Student: A lone tryptophan sits midway along our target, the SlyX homolog from Alphaproteobacteria. The target sequence is MTAQDAHAARIDELEVRLIHQDKAIEDLNDVITRQWHAIDELKRRLEAMVGRMQAMEEGAHASTTDEPPPPHY

The starting minibinder, 91 residues long, is MSKKSKKEEESEEEIEELIELIKKFLENGEENIDMVEVELDPTDEILEEAEELGADGIEEMAKAVLKAEKEYIKITKEFMKELEEILDKLQ

The two are predicted to dock like this:
């Protein structure tokens, strides 16, 4: 029932609360890791898709303007 | 008026599927940010009490937890901004 006992009990309570928050951080680190992997994969796939769409558009323009010459002579 | 080939129809379906996937990621990210933002004040209260009590070990740990919570929100907002930019290019 001393002031030192109340102080120590308060510190113990803060430690318990903080341990619970620290466990939540471990879960958040897993979420962050999954987010980084998802964005990297999505960017790669979208860039490839955009590149294929641009190649299709350029091919259509080339077919309207050019006919290749014979290989030689 | 314009005719669509089967390849063009398949490409449009793939784009629409990616748009819906991105919208789902944006909704999930907003929900996750909201959940972490609710924890900021409780964690800051732990930090303030630890400072008042002179509990240096608890103070250091509470600072690290608060920093991680803020960093999660920052990184997830950056993730969502990139998704929104991709979504704009697809629409």
């Amino acid at each position: 029932m001393t002031a030192q006992d109340a102080h120590a009990a308060r510190i113990d309570e803060l430690e318990v609360r903080l341990i619970h928050q620290d466990k939540a951080i471990e879960d958040l680190n897993d979420v962050i890791t999954r987010q980084w992997h998802a964005i990297d994969e999505l960017k790669r796939r979208l860039e490839a898709m955009v590149g294929r769409m641009q190649a299709m558009e350029e091919g259509a323009h080339a077919s309207t303007t050019d006919e290749p010459p014979p290989p030689h002579y | 008026m314009s005719k669509k080939s089967k390849k063009e129809e398949e490409s449009e379906e793939e784009i629409e599927e990616l748009i819906e996937l991105i919208k789902k990621f944006l909704e999930n990210g907003e929900e996750n940010i909201d959940m972490v933002e609710v924890e900021l004040d409780p964690t800051d209260e732990i930090l303030e009490e630890a400072e008042e009590l002179g509990a240096d070990g608890i103070e250091e740990m509470a600072k690290a937890v608060l920093k991680a919570e803020k960093e999660y929100i920052k990184i997830t907002k950056e993730f969502m901004k990139e998704l929104e930019e991709i979504l704009d290019k697809l629409q």

Tutor: That tryptophan is W36. Every structure and outcome we discuss is computed, with nothing measured in a lab. Each mutant alters the binder and is compared with the incumbent, the best design so far. The starting design has no reliable placement on the target.

Student: In the model, does E14D tighten or loosen the complex?

Tutor: Neither, so the starting design stays. Shortening this acid in the binder's first helix leaves the placement uncertain, with no contacts to interpret.

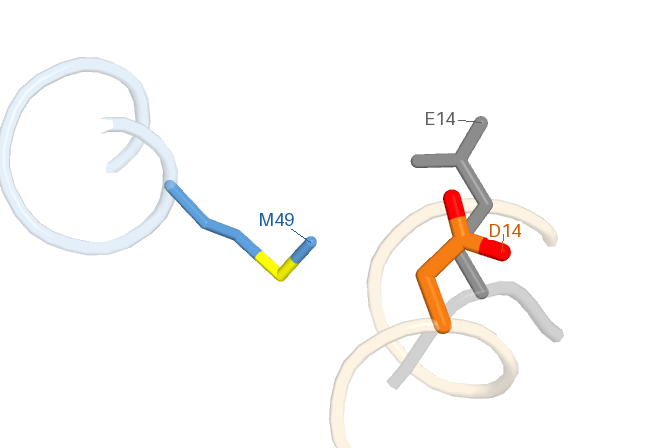
E14D near target M49, with the old side chain gray, the new one orange and target residues blue. These views use one predicted model apiece and draw its polar contacts as dashes; the text follows the consensus of the predictions, so the two can differ.

Student: What happens to binding with T76E?

Tutor: Predicted binding increases, and this becomes the incumbent. The binder now settles on the target, with E76, in its second helix, against target I32. Glutamate's longer stem may provide reach that threonine lacks.

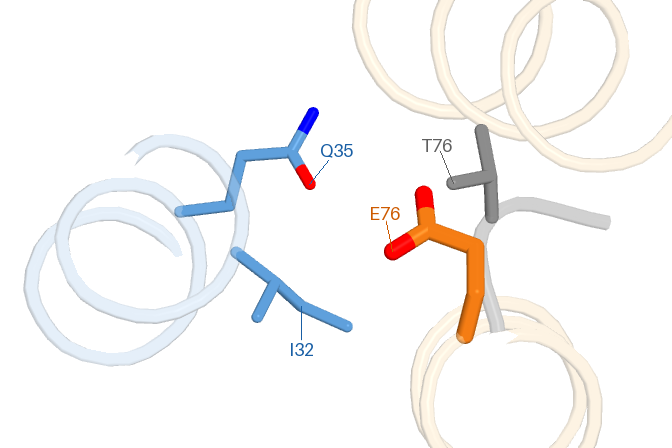
T76E with target I32 and Q35.

Student: Does binding rise after L90E?

Tutor: No, it is predicted to fall. Near the binder's C-terminus, L90 rests on target L46. With glutamate there, the placement becomes uncertain, probably because a charge suits that oily patch poorly.

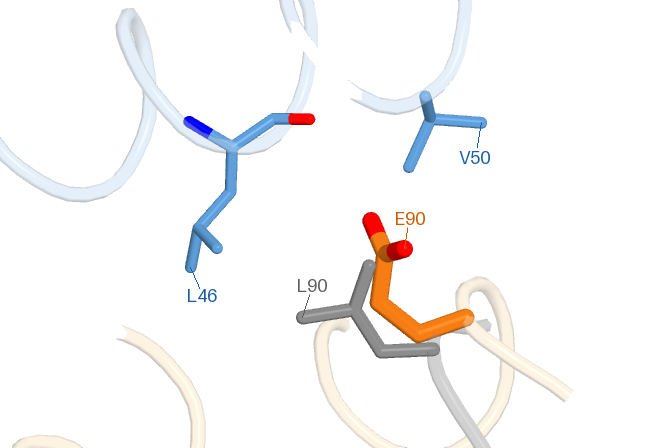
L90E, laid onto the earlier design's pose, with target L46 and V50.

Student: Is binding worse or better with F25L?

Tutor: Neither in the prediction, so we keep F25. Its ring, on the first helix, lies against target A38 and L42, which leucine only grazes. New contacts elsewhere, including binder L18 on target R45, may compensate.

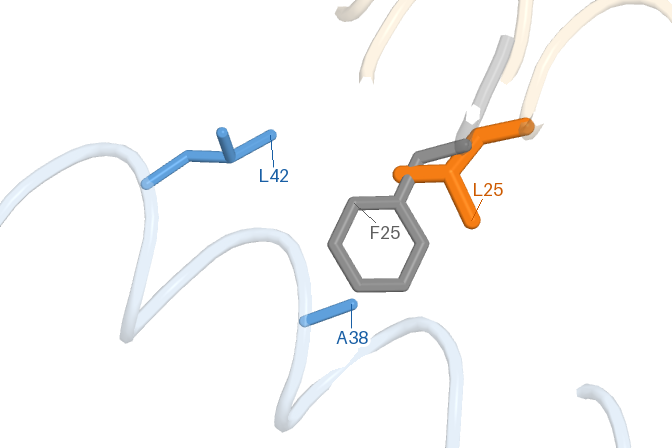
F25L with target A38 and L42.

Student: Is binding diminished in the E39Q mutant?

Tutor: No, modelled binding is about the same, and E39 stays. Both acid and amide hydrogen-bond to target Q21 from the first helix, so the charge seems dispensable.

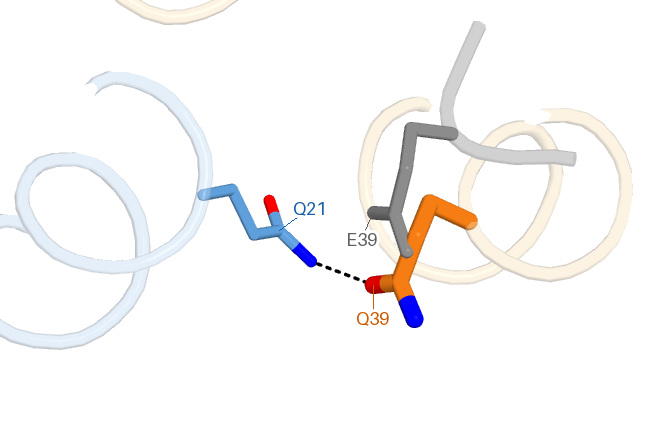
E39Q with target Q21.

Student: Tell me what I46V+I58Y does to affinity.

Tutor: It lowers predicted affinity. Binder I46, in the first helix, covers target L14, R17 and L18, while I58, in the second, meets target I11 and E15. The mutant has no dependable placement. Lost packing or a crowding ring could be responsible; this pair cannot tell us which.

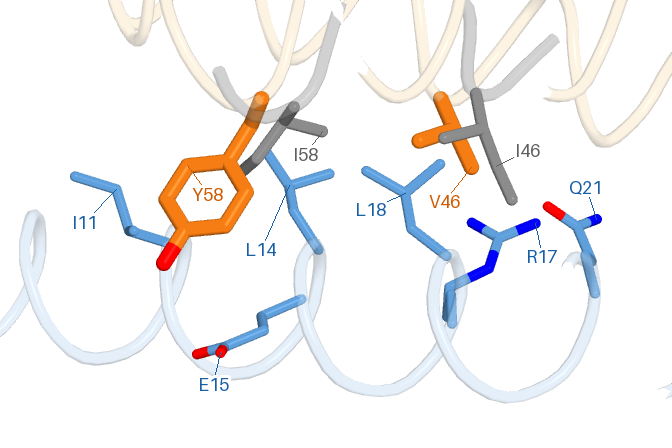
I46V+I58Y with target I11, L14, E15, R17, L18 and Q21.

Student: Does K7E tighten or loosen the complex?

Tutor: Neither; the modelled complex is about as stable, and K7 stays. This lysine near the binder's N-terminus only brushes target M56, and glutamate finds no lasting partner, so the position appears peripheral.

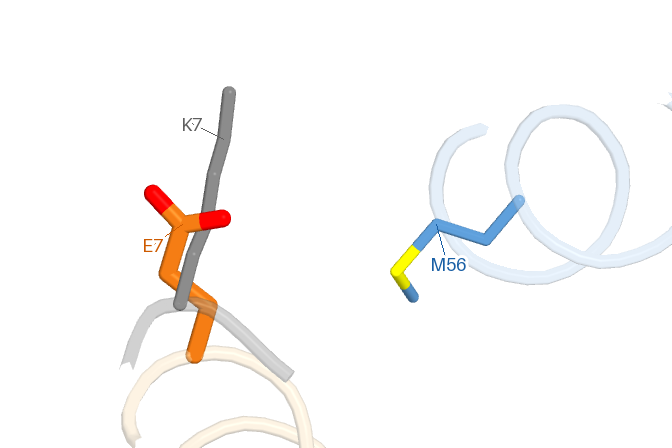
K7E with target M56.

Student: Suppose we introduce F79N. What happens?

Tutor: Predicted binding increases, giving a new incumbent. In the second helix, F79 lies against target I32, W36 and I39. Asparagine keeps the I39 contact and hydrogen-bonds to target Q35 and W36, while binder E76 also bonds to Q35. A small amide plausibly suits this patch because glutamine and tryptophan's ring nitrogen offer polar partners.

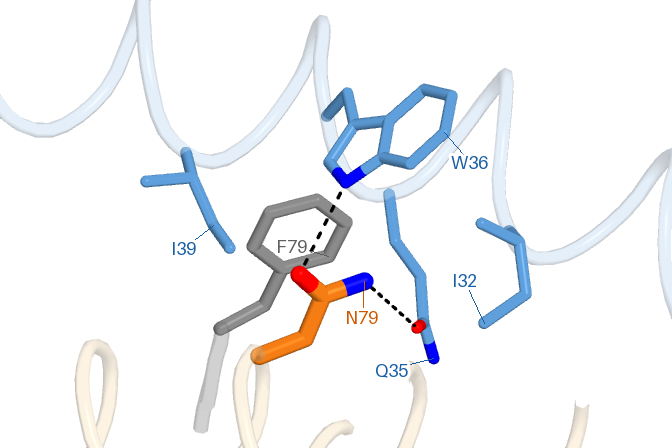
F79N with target I32, Q35, W36 and I39.

Student: Does binding rise after E49Y?

Tutor: No, it falls in the model. Both side chains reach target R10 and L14 from the first helix, but only glutamate forms a salt bridge with R10. Losing that charge pair may explain the drop, though binder A68 and Y72 also leave target I25.

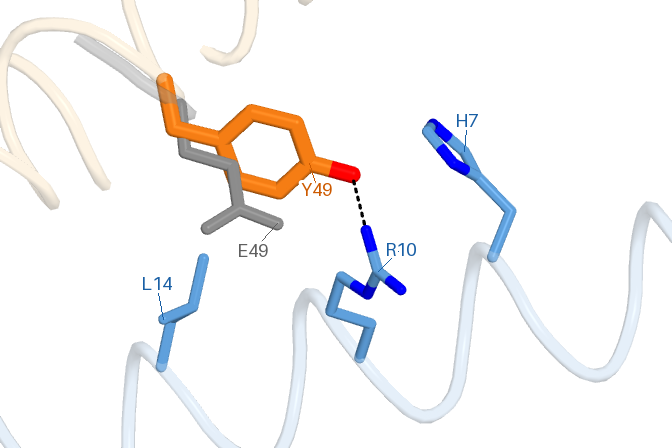
E49Y with target H7, R10 and L14.

Student: Is binding worse or better with L83K?

Tutor: Far worse, by prediction. L83, in the second helix, sits against target I39, and with lysine no convincing complex emerges. Burying a charge among hydrophobic side chains is probably too costly.

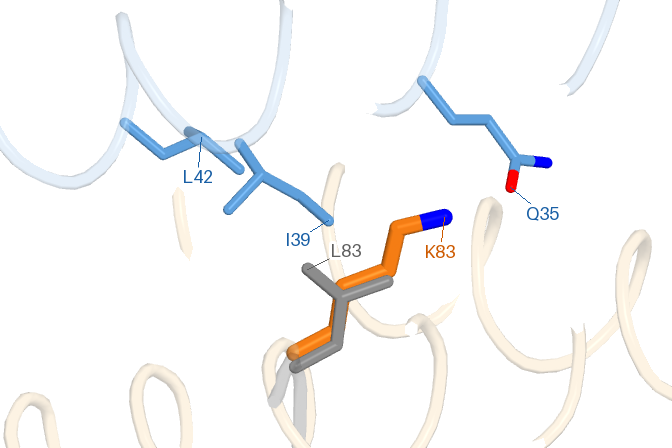
L83K with target Q35, I39 and L42.

Student: Is binding diminished with I15V+I22W?

Tutor: Yes, modelled binding is diminished. In the first helix, V15 retains isoleucine's contact with target M49, and W22 extends from target L42 to L46. However, binder A68 and Y72 lose target I25, and N79 loses its bond to target Q35. The large ring may shift the fit, but neither substitution appears alone.

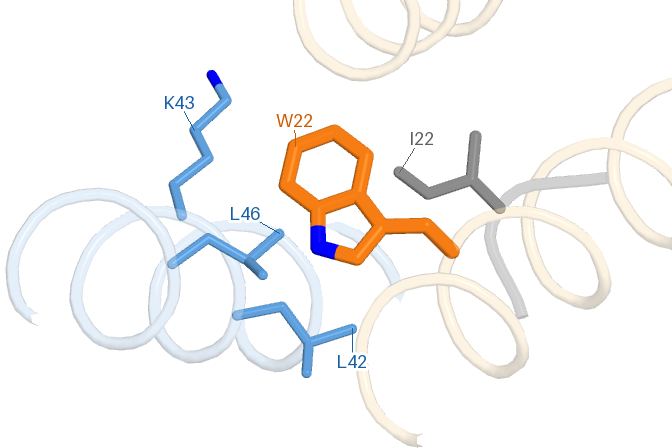
I22W with target L42, K43 and L46.

Student: What does E39L+Y72I do to affinity?

Tutor: It raises predicted affinity, and both substitutions enter the incumbent. Binder position 39 trades its side-chain hydrogen bond to target Q21 for packing on target A24 and I25. Position 72, in the second helix, moves from target I25, L28 and I32 to I25 and N29. Aliphatic side chains from both helices now flank I25, plausibly a snugger fit, though the credit cannot be divided.

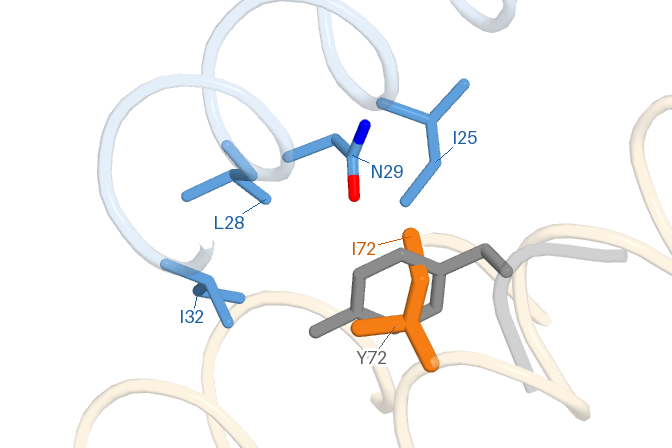
Y72I with target I25, L28, N29 and I32.

Student: Does I58L+E69Y tighten or loosen the complex?

Tutor: It greatly loosens the modelled complex. L58 keeps target I11, L14 and E15 and adds L18. Y69, also in the second helix, keeps target I25 and adds a hydrogen bond to Q21. Yet binder N32 loses target I32 and Q35, and binder F25 loses target I39, so local gains may come at the expense of the interface's middle.

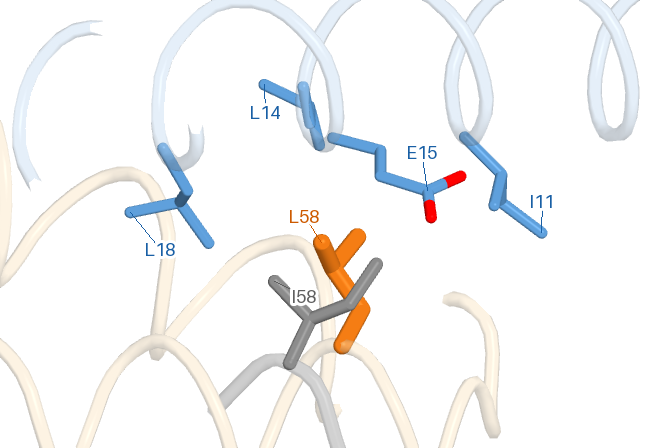
I58L with target I11, L14, E15 and L18.

Student: What happens with I22A+K89E?

Tutor: Predicted binding decreases. Binder I22 presses on target L42, which alanine scarcely reaches. Position 89, near the C-terminus, has no persistent target contact with either charge. Lost hydrophobic packing is the likelier cause, although the substitutions are not separated.

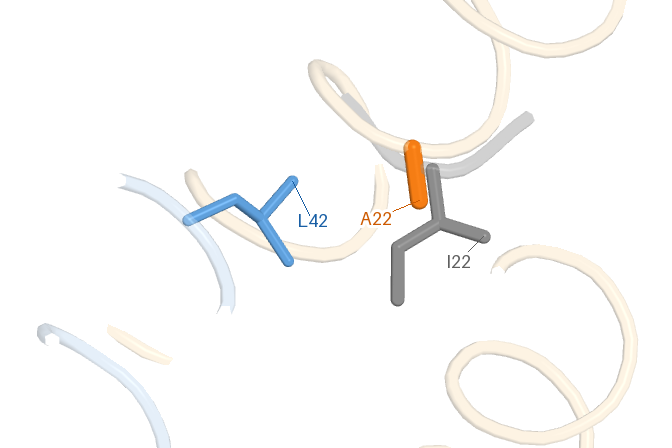
I22A with target L42.

Student: Does binding rise after E69Y alone?

Tutor: No, it falls sharply in the prediction, so this substitution could account for the drop with I58L+E69Y. Glutamate touches target I25; tyrosine also reaches Q21 and L28, hydrogen-bonding to Q21. Again binder F25 loses target I39 and binder N32 loses target I32, suggesting that the ring wedges the helices out of position.

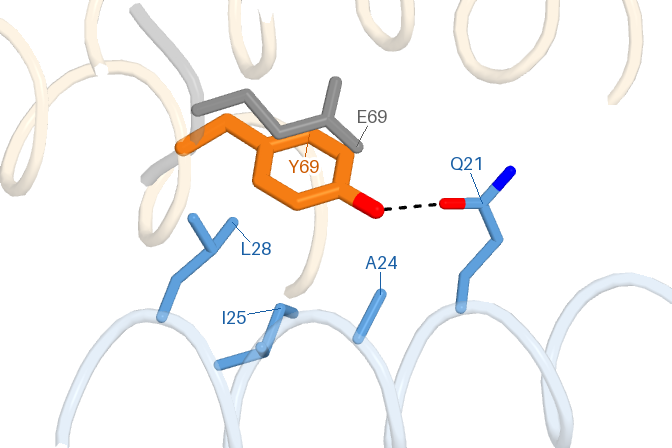
E69Y with target Q21, A24, I25 and L28.

Student: Is binding worse or better with L53Q+I86Y?

Tutor: Better in the model, and both are carried forward. At the end of the first helix, L53 touches target H7 and R10, with a backbone hydrogen bond to H7. Q53 bonds to H7 and packs against H7 and I11. Late in the second helix, I86 touches target K43, whereas Y86 lies on L46 and E47 and hydrogen-bonds to E47. Both new side chains combine packing with a polar tip, which may suit these mixed surfaces.

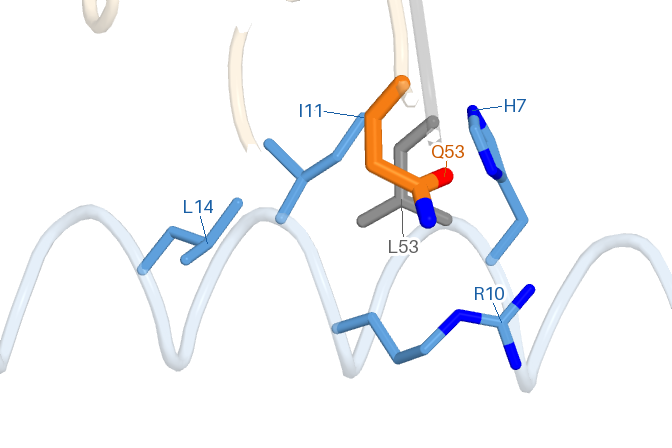
L53Q with target H7, R10, I11 and L14.

Student: Is binding diminished with I58L+E82K?

Tutor: Yes, it is predicted to weaken. L58 gives up target I11 and gains L18. In the same helix, E82 forms a salt bridge with target K43, while K82 has no stable contact. Repulsion between lysines is a reasonable explanation, but I58L may contribute.

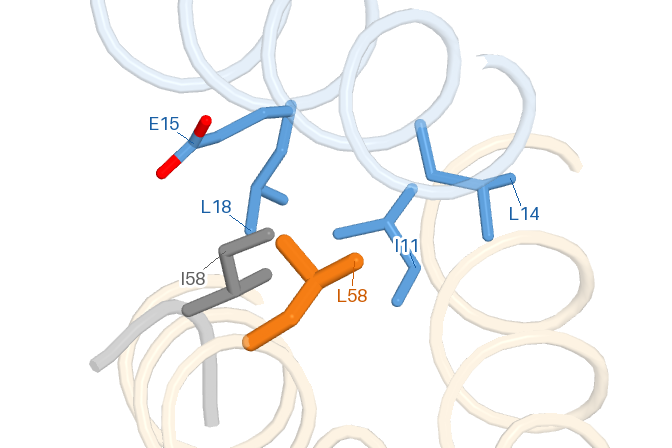
I58L with target I11, L14, E15 and L18.

Student: Tell me what reverting with Y86I does to affinity.

Tutor: It lowers computed affinity. Isoleucine still touches target L46 but loses the packing and hydrogen bond with E47, and binder E14 loses its salt bridge to target R45. This isolates tyrosine's benefit, probably from its reach and hydroxyl, while leaving Q53's share unknown.

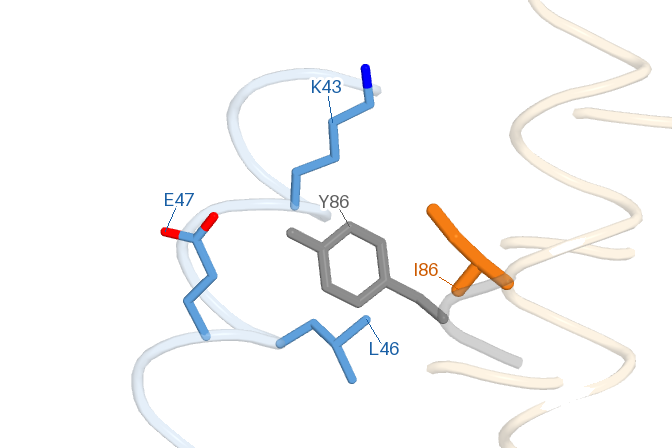
Y86I with target K43, L46 and E47.

Student: Does I46V alone tighten or loosen the complex?

Tutor: Neither in the model, so I46 stays. Valine covers target R17 and L18 as isoleucine does. That points toward I58Y as the trouble in I46V+I58Y, although the surrounding design has since changed.

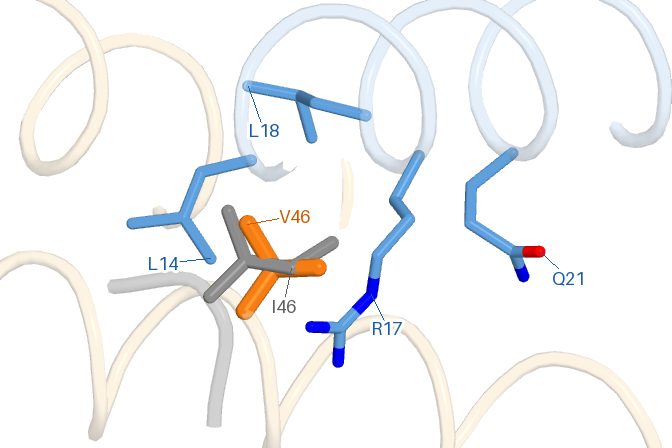
I46V with target L14, R17, L18 and Q21.

Student: Which design comes out best overall?

Tutor: The incumbent carrying E39L+L53Q+Y72I+T76E+F79N+I86Y. Its predicted binding is far better than the start's, with a confidently modelled interface. Its sequence is MSKKSKKEEESEEEIEELIELIKKFLENGEENIDMVEVLLDPTDEILEEAEEQGADGIEEMAKAVLKAEKEIIKIEKENMKELEEYLDKLQ

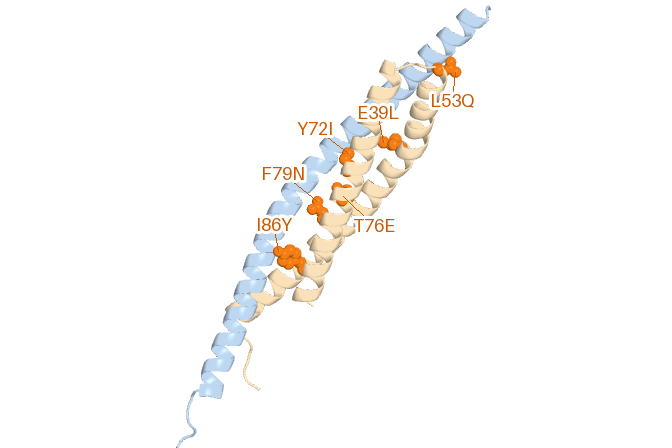
The final complex, target pale blue and binder pale orange, with side chains that differ from the start as orange spheres.

Student: What does this target want from a binder?

Tutor: The predictions favor two helices running along its hydrophobic stripe. They favor aliphatic side chains at binder 46 and 58 around target L14 and L18, and at 39 and 72 around target I25. Hydrophobic residues at binder 22, 25, 83 and 90 suit the region from target I39 to L46.

Polar partners matter too. In the final model, binder E76 hydrogen-bonds to target W36, N79 to target K43, Y86 to target E47 and Q53 to target H7. Binder acids meet the target's positive charges: E49 now pairs with R17, E82 with K43, and E14 with R45 and R52.

The predictions disfavor lysine at binder 83, glutamate at 90, and tyrosine at 49 or 69. Less certainly, because they come paired with other substitutions, they disfavor tyrosine at 58, lysine at 82, and either alanine or tryptophan at 22. Added bulk seems worthwhile only where it leaves the rest of the interface seated.